# A nanobody against a Streptomyces DUF6197 protein

A loop proline stood out on the target, a DUF6197 family protein from Streptomyces, because all three complementarity-determining regions (CDRs) of the starting nanobody touched it. All structures and binding effects here came from computational prediction, not from laboratory measurement.

Target sequence: MPSTHRVLRRMATVINTHGLHRGEQFAAHGPTDALDICAIAYIVAEDRPAPAVFFNDEVASFELIEASDRAMAAIRAISAALDTEPCDTNGGPDYIEHVSNWAATPPIGATEPPTTSEVIGRILRAADSIARDHTLPPHHHAA

Starting nanobody: QVQLQESGGGLVQPGGSLRLSCAASGTTVRLSALGWYRQAPGKERELVASIDVKSFKLYAESVEGRFTISRDNVKNTLYLQMNSLKPEDTAMYYCRDFDTDSWGQGTQVTVSS

Predicted structure:
């Protein structure tokens, strides 16, 4: 089982290689192979290619991603690192919308969404923060 | 009924290259999510490379930069080009169709000096 910080670092590598899909749904239409940030979390966490629903059924895609504990752990970690809070949908925070919207839309006062490099940087800082918490020397804790 | 048949395995020295093929029938490679797995003796089967219907490629970290997944839609065949092979790449290699959860029978790759 990959740890959350390893999923996040792997996501950064994948995004750096393939870019991000920032349009509607979880995957690009047409010739590009780019995927939404939460779709990338899913394929990295579940170690599989994008399922067909990512290209043609937004509701089923949302449900599939939400059902993955490993993907959601990565998505929640990114959500926690953002300057905004997730909206509440269907009785709980909507982390998928929070992270996908952050990566895809200009923040208030800007004309462009975050760049691919800014997205990668945020993901890597979140991964480093989680890794540091797990690697603190036990002698410091035992005191 | 989906049938997958791997070929192209063999014995190769470290640093060598092999190309694996997976001939498919009963499915269309162009429209499928496909992958290559490997299983070394005493280990779990692990994903090596995958390709989705839009040709988004995903690689295991251990093979990144050395292996390339591709497909030929005319021949209805999936490929794995393996370069800079290491003894750690020694395994039985399997083709998988993720949409039908179908597997091939495997082809052996042995990297030995």
């Amino acid at each position: 089982m990959p740890s959350t910080h390893r999923v996040l670092r792997r996501m950064a590598t994948v995004i750096n290689t393939h870019g991000l899909h920032r349009g509607e749904q979880f995957a690009a239409h047409g010739p590009t192979d780019a995927l939404d940030i939460c779709a990338i979390a899913y394929i990295v966490a579940e170690d599989r290619p994008a399922p067909a629903v990512f290209f043609n059924d937004e509701v089923a895609s949302f449900e599939l991603i939400e059902a993955s504990d490993r993907a959601m752990a990565a998505i929640r970690a990114i959500s926690a690192a953002l300057d905004t809070e997730p909206c509440d949908t269907n009785g709980g925070p909507d982390y998928i919308e929070h992270v996908s919207n952050w990566a895809a839309t200009p923040p208030i006062g800007a004309t462009e969404p975050p760049t691919t490099s800014e997205v990668i940087g945020r993901i890597l800082r979140a991964a480093d923060s989680i890794a540091r918490d797990h690697t603190l020397p036990p002698h410091h804790h035992a005191a | 009924q989906v049938q997958l048949q791997e070929s192209g395995g063999g014995l190769v020295q470290p640093g060598g290259s092999l190309r694996l093929s997976c001939a498919a029938s009963g499915t269309t490679v162009r429209l499928s999510a496909l992958g290559w797995y490997r299983q070394a003796p005493g280990k779990e089967r692990e994903l090596v490379a995958s390709i989705d219907v839009k040709s988004f490629k995903l690689y295991a970290e251990s093979v990144e930069g050395r292996f390339t997944i591709s497909r030929d839609n005319v021949k209805n065949t999936l490929y794995l080009q393996m370069n800079s092979l290491k003894p750690e790449d020694t395994a039985m290699y399997y083709c998988r169709d993720f949409d039908t959860d179908s597997w091939g029978q495997g082809t052996q790759v042995t990297v030995s000096s």

Residues were numbered sequentially along each chain, not by an antibody scheme. Each mutant was built on the working design, the best so far, and compared with it.

## CDR2 and the target loops

The first mutant combined L34V, K54S, L58I and Y59L. Binder L34 had grazed the target proline, P49, while K54 had hydrogen-bonded to the backbone of target G30 and lain against D33 and F55. Binder L58 had touched target I43, and the backbone of Y59 had hydrogen-bonded to target R10. Predicted binding fell far below that of the working design. No reliable complex emerged, and no single mutation could be blamed.

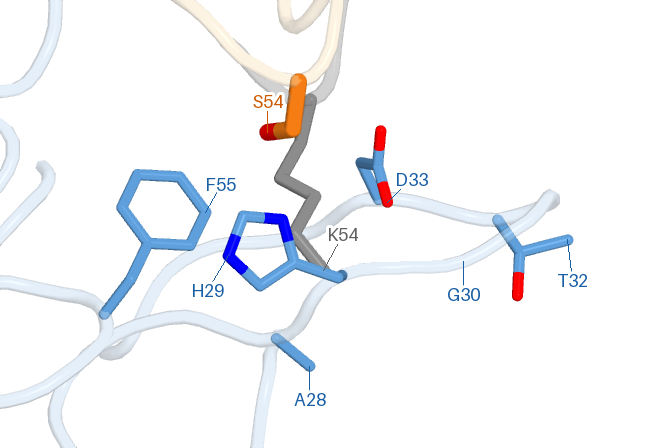
K54S near target G30, D33 and F55, with the old side chain gray, the new one orange and target residues blue. Only one of the repeated predictions is pictured each time, with dashes for its possible hydrogen bonds; the description keeps to bonds found in a majority of the models.

I51L altered a binder residue that only brushed target P49. This mutant was predicted to be about as good a binder as the working design, and was not kept. Leucine brushed P49 too, suggesting that so marginal a contact was indifferent to where the side chain branched.

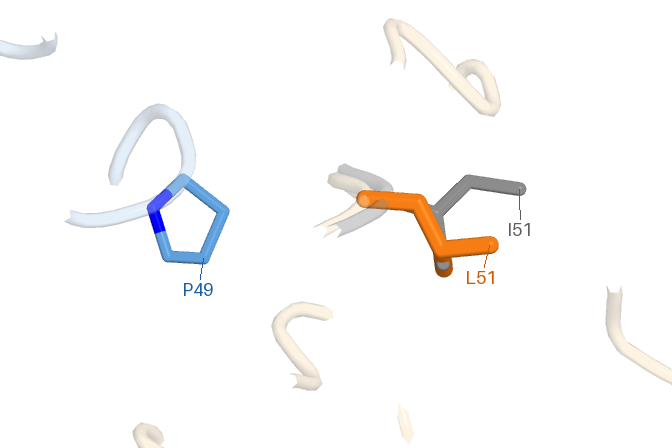
I51L beside target P49.

D52E and F56W came together. Binder D52 had rested against target A50 and F55, and F56 against a largely hydrophobic target patch of V14, H18, D33, L35 and I43. With both introduced, the modelled complex was much weaker. The nanobody could not be placed reliably, perhaps because one or both larger side chains crowded the interface.

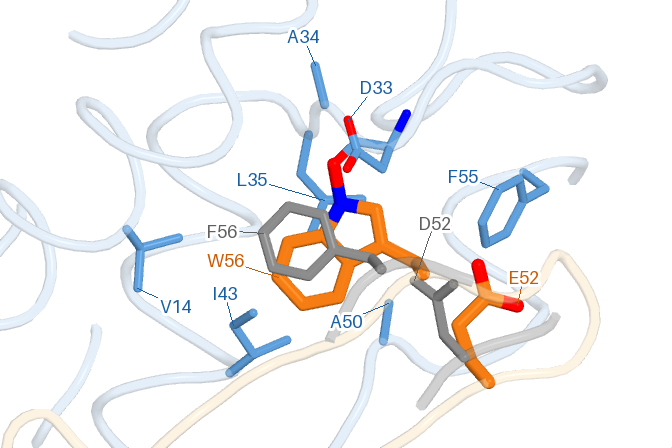
F56W and D52E among target V14, L35, I43, A50 and F55.

D52E was then made alone, changing just the aspartate against target A50 and F55. Its computed binding lagged far behind the working design's, with no dependable binding geometry. Glutamate kept the charge but added a methylene, so length was the likely problem.

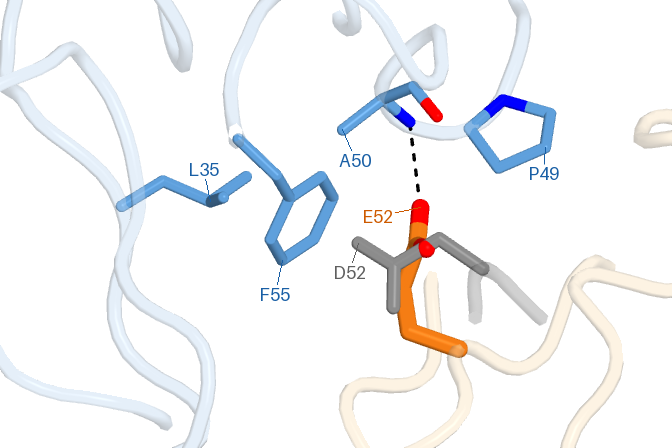
D52E near target L35, P49, A50 and F55.

K54R replaced the lysine that met target G30, D33 and F55. The mutant was predicted to be a worse binder. Arginine hydrogen-bonded to the target backbone at A28, G30 and T32 and touched H29 and F55, but left D33. The extra bonds may not have repaid the cost of desolvating and ordering a long, charged side chain.

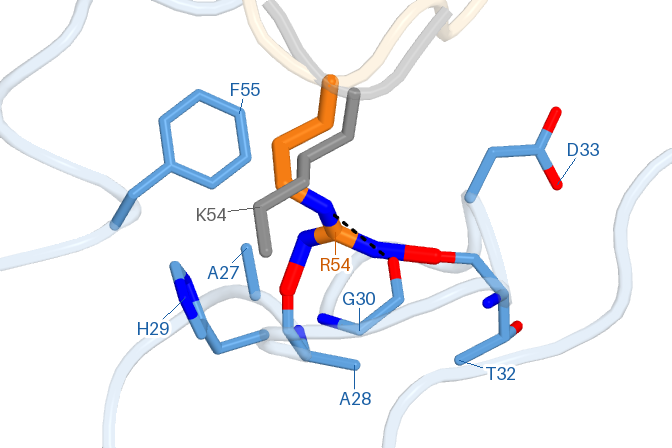
K54R with target A28, H29, G30, T32, D33 and F55.

## CDR1, CDR3 and the flanks of CDR2

T28L changed a CDR1 threonine that had no lasting contact with the target. With leucine introduced, the predicted complex was about as tight as before, and threonine was retained. Leucine found no partner either, which probably explained the indifference, although binder D52 lost its contact with target F55.

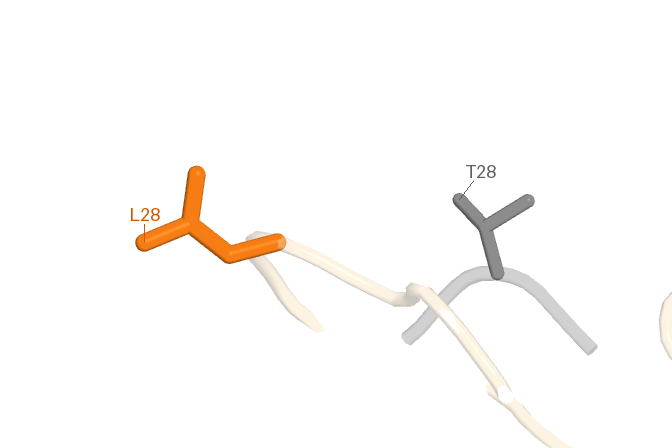
T28L, with the old binder overlaid on the new pose and no target residue near enough to draw.

Y59H was paired with F98M. Binder Y59 had bonded through its backbone to target R10, and F98, in CDR3, had leaned on target R48 and P49. In predicted binding, the pair greatly underperformed the working design and gave no convincing complex. Aromatic rings stack well on proline and arginine, so losing F98 was a plausible but unisolated cause.

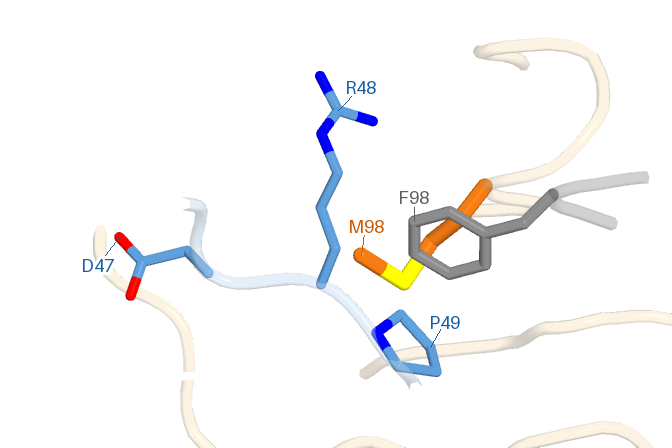
F98M beside target D47, R48 and P49.

L34D and Y59G replaced the leucine that skimmed target P49 and the tyrosine bonded to target R10. This was computed to be a far worse binder. Neither new residue held a contact, and the nanobody shifted: its A33, L47 and D52 left target P49, D47 and A50, respectively. Binder Y37 now hydrogen-bonded to the backbone of target D47, and the backbone of binder L58 to target R10. Flexible glycine, or a charge at a normally inward-facing position, may have unsettled the binding surface.

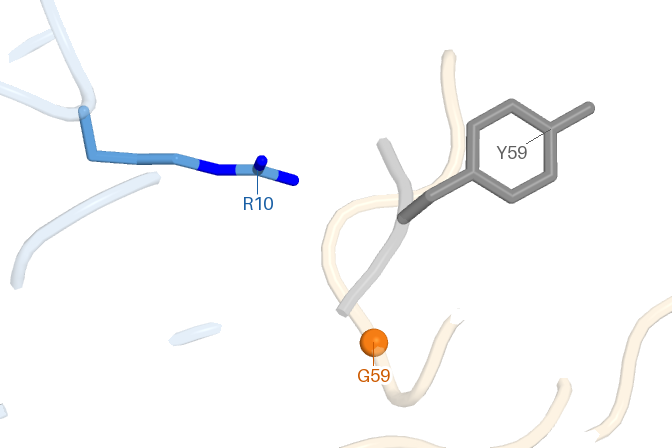
Y59G beside target R10.

## The residues facing target F55 and L35

K54E reversed the charge of the lysine beside target G30, D33 and F55. With glutamate there, the modelled complex was weaker. It still bonded to the backbone of target G30 and touched F55, and added packing and a hydrogen bond with H29, but lost D33. Since arginine had also fared worse, charge alone seemed not to govern this position.

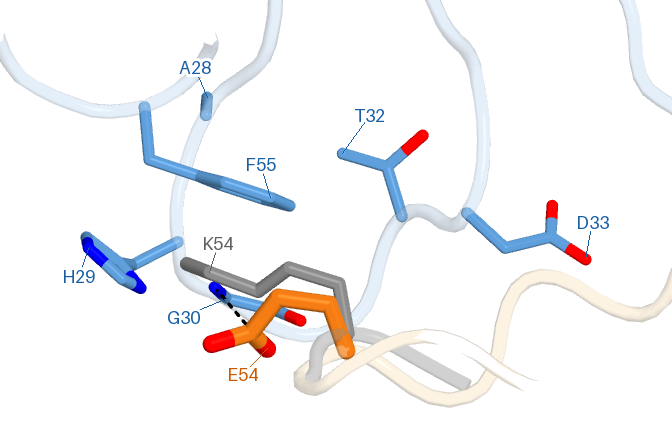
K54E near target H29, G30, D33 and F55.

S50R, S55D, F56L and F98L were made together. Binder S50 had touched target P49, S55 had grazed target D33, F56 had covered the hydrophobic patch, and F98 had met target R48 and P49. Predicted binding fell well short of the working design's, a large loss that left no trustworthy complex. Arginine might have been too bulky beside the proline, though any of the mutations could have contributed.

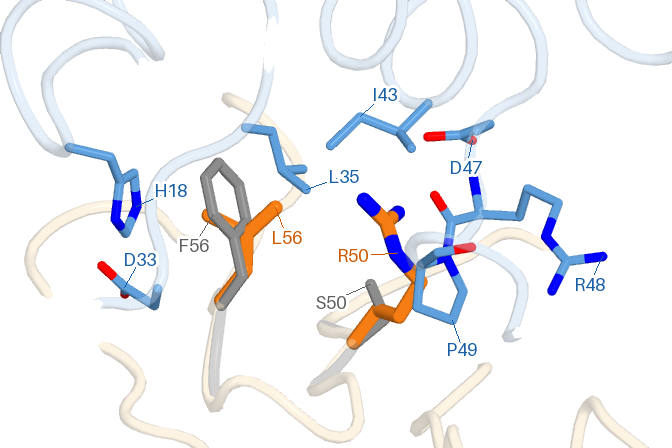
F56L and S50R overlaid on the earlier pose, near target H18, L35, I43, R48 and P49.

K54L and K57D removed two binder lysines, the first contacting target G30, D33 and F55, the second bonded through its backbone to target H18. The mutant was predicted to be a much poorer binder. Its placement was uncertain, but one possible reason was that leucine's side chain could not hydrogen-bond to the target loop.

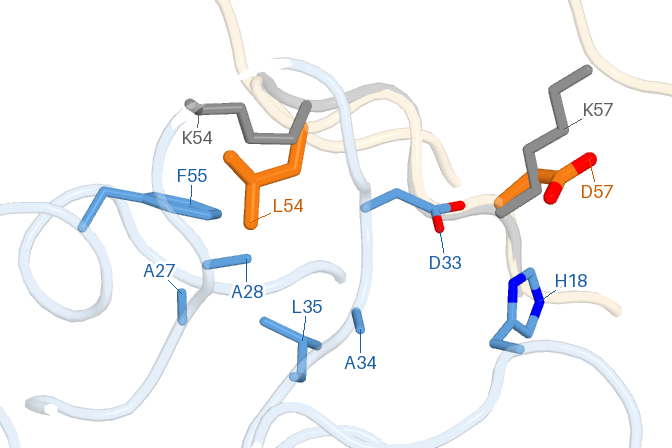
K54L and K57D overlaid on the earlier pose, near target H18, D33 and F55.

V53I enlarged a binder valine lying against target F55. With this mutation the computed complex was tighter, and the mutant became the working design. Isoleucine kept the same partner, and its extra carbon probably covered the aromatic ring more fully.

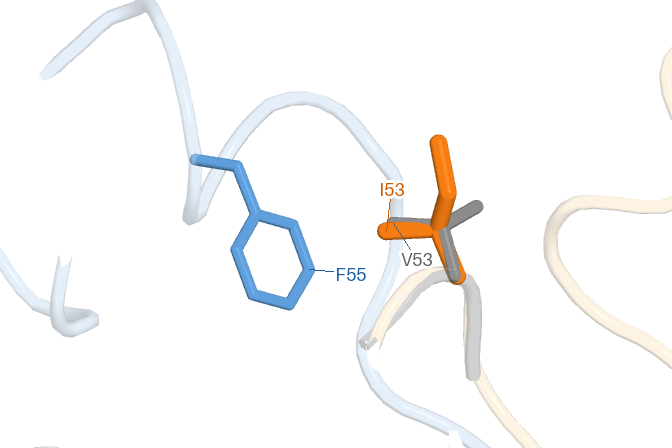
V53I against target F55.

## CDR1 and CDR2 across the site

The next mutant carried S32Y, L34W, I53F and F56N. Binder S32 and L34 had lightly touched target A52 and P49, respectively, while I53 had met target F55 and F56 the hydrophobic patch. Predicted binding trailed the working design's by a wide margin, and no reliable arrangement was found. Three bulkier residues and a polar amide on the patch offered several possible causes.

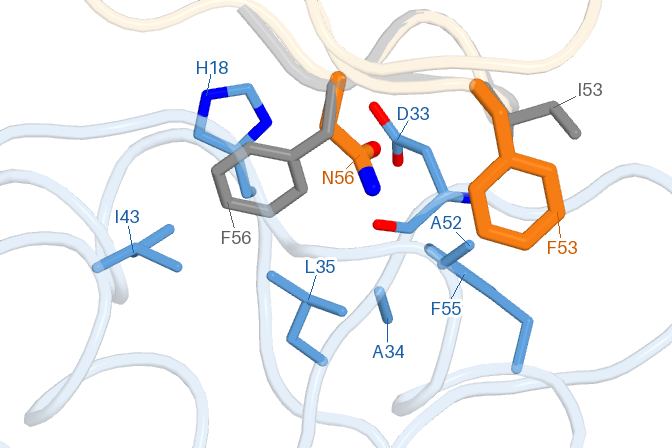
F56N and I53F overlaid on the earlier pose, near target L35, I43, A52 and F55.

S55Y and F56W changed the serine at the edge of target D33 and the phenylalanine on the patch. This was modelled as a far worse binder, without a credible complex. Both mutants carrying W56 had now done badly, hinting at a size limit, although tryptophan was never tested alone.

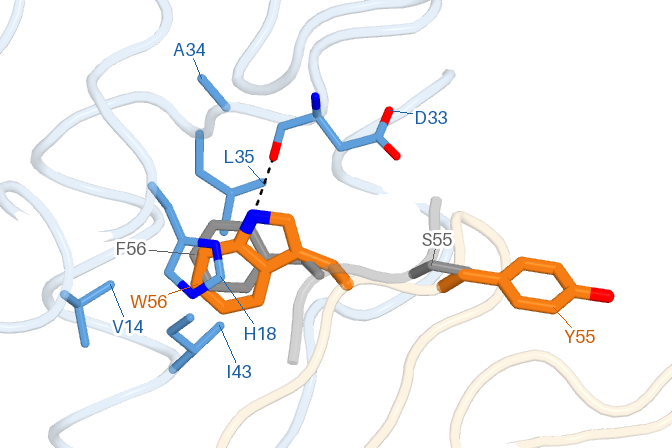
F56W and S55Y near target V14, H18, D33, L35 and I43.

S32D and A33V altered CDR1, where serine had grazed target A52 and alanine had sat against target P49. With these introduced, the predicted complex was much weaker. Valine still met P49, while aspartate held no contact. Binder Y37 gained a hydrogen bond to the backbone of target D47, and binder E61 settled against target R10. These contacts did not explain so large a loss.

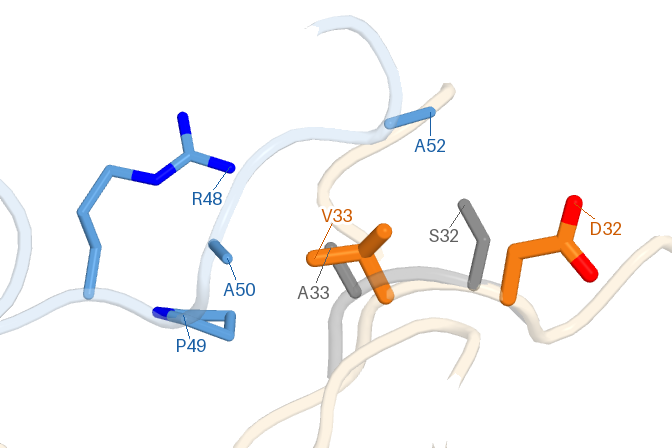
A33V and S32D near target R48, P49, A50 and A52.

A33P and F56M replaced the alanine on target P49 and the phenylalanine on the patch. In predicted binding this mutant outperformed the working design, and both mutations were carried forward. Proline stayed on target P49, and methionine kept target H18, D33, L35 and I43 but not V14. Proline may have stiffened CDR1, or flexible methionine may have fitted the patch better; their effects were not separated.

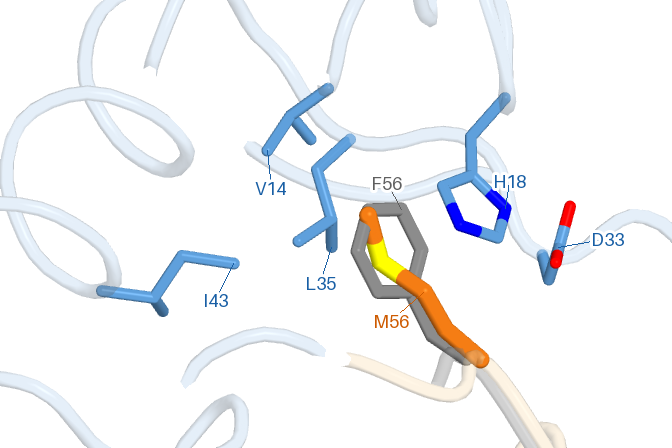
F56M among target V14, H18, D33, L35 and I43.

T28D, R30S, K54N and K57D followed. Binder T28 and R30 had lacked stable contacts, K54 had met target G30, D33 and F55, and the K57 backbone had bonded to target H18. The mutant was predicted to be a better binder and became the working design. Binder D28 and S30 stayed free, N54 hydrogen-bonded to the backbone of target T32 while touching F55, and binder P33 gained target A50. Binder D57 kept the backbone bond despite lying near the like charge of target D33. A short, neutral amide may have suited the target loop, but no mutation could be credited alone.

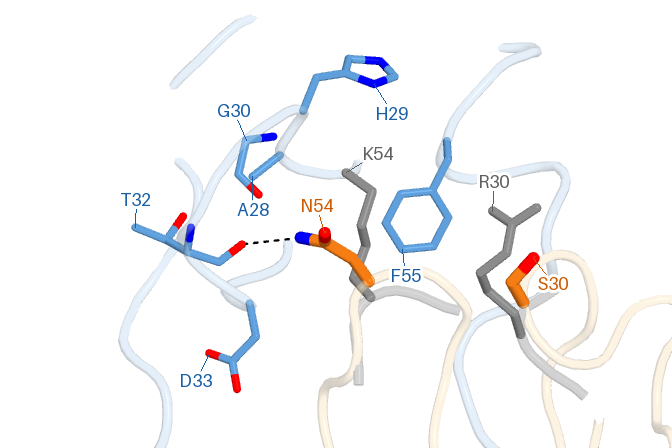
K54N and R30S, with target G30, T32, D33 and F55.

D52W replaced the binder aspartate against target A50 and F55. With tryptophan introduced, the modelled complex was far weaker and had no dependable geometry. As with glutamate, a larger side chain probably did not fit.

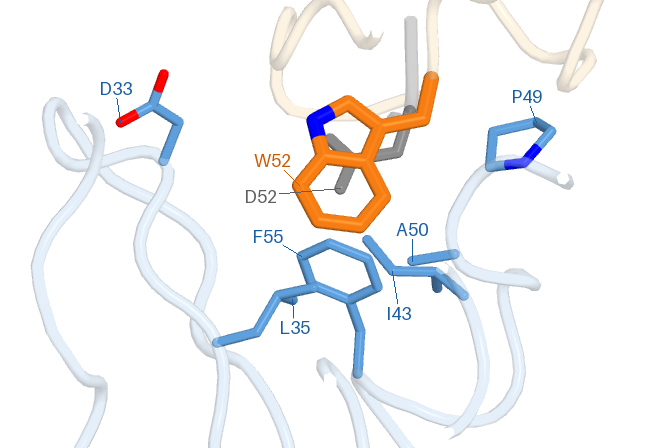
D52W near target L35, I43, P49, A50 and F55.

## The interface as a whole

The best design carried T28D, R30S, A33P, V53I, K54N, F56M and K57D. Its interface was confidently modelled, and its predicted binding far exceeded that of the starting nanobody.

Final nanobody: QVQLQESGGGLVQPGGSLRLSCAASGTDVSLSPLGWYRQAPGKERELVASIDINSMDLYAESVEGRFTISRDNVKNTLYLQMNSLKPEDTAMYYCRDFDTDSWGQGTQVTVSS

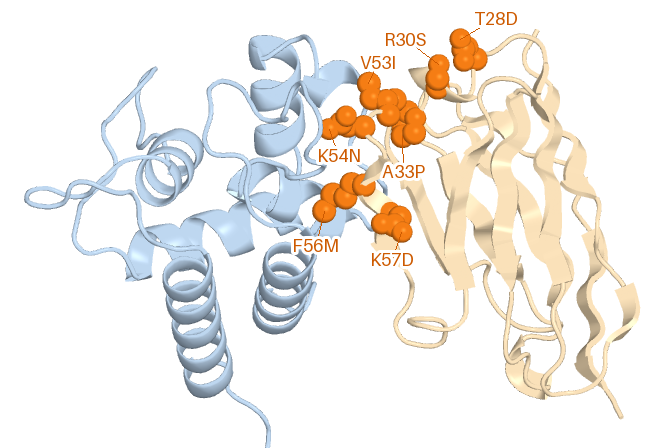
The final complex, with the target pale blue, the binder pale orange and mutated side chains as orange spheres.

The predictions favored an interface carried mainly by CDR2. Around target F55, they preferred a short aspartate at binder position 52 and isoleucine at 53, with asparagine at 54 reaching the backbone of target T32. The patch around target L35 and I43 took a hydrophobic methionine or phenylalanine at binder 56, supported by L58. Target P49 was enclosed by the binder's compact P33, small S50 and aromatic F98, while binder positions 57 and 59 supplied backbone hydrogen bonds to target H18 and R10. Support for P33, N54 and M56 came only from combined mutations.

The predictions argued most clearly against enlarging binder position 52 or placing arginine or glutamate at 54. More tentatively, they disfavored tryptophan or a polar residue at 56 and replacement of binder L34, Y59 or F98. Side-chain fit appeared to matter more than additional hydrogen bonds.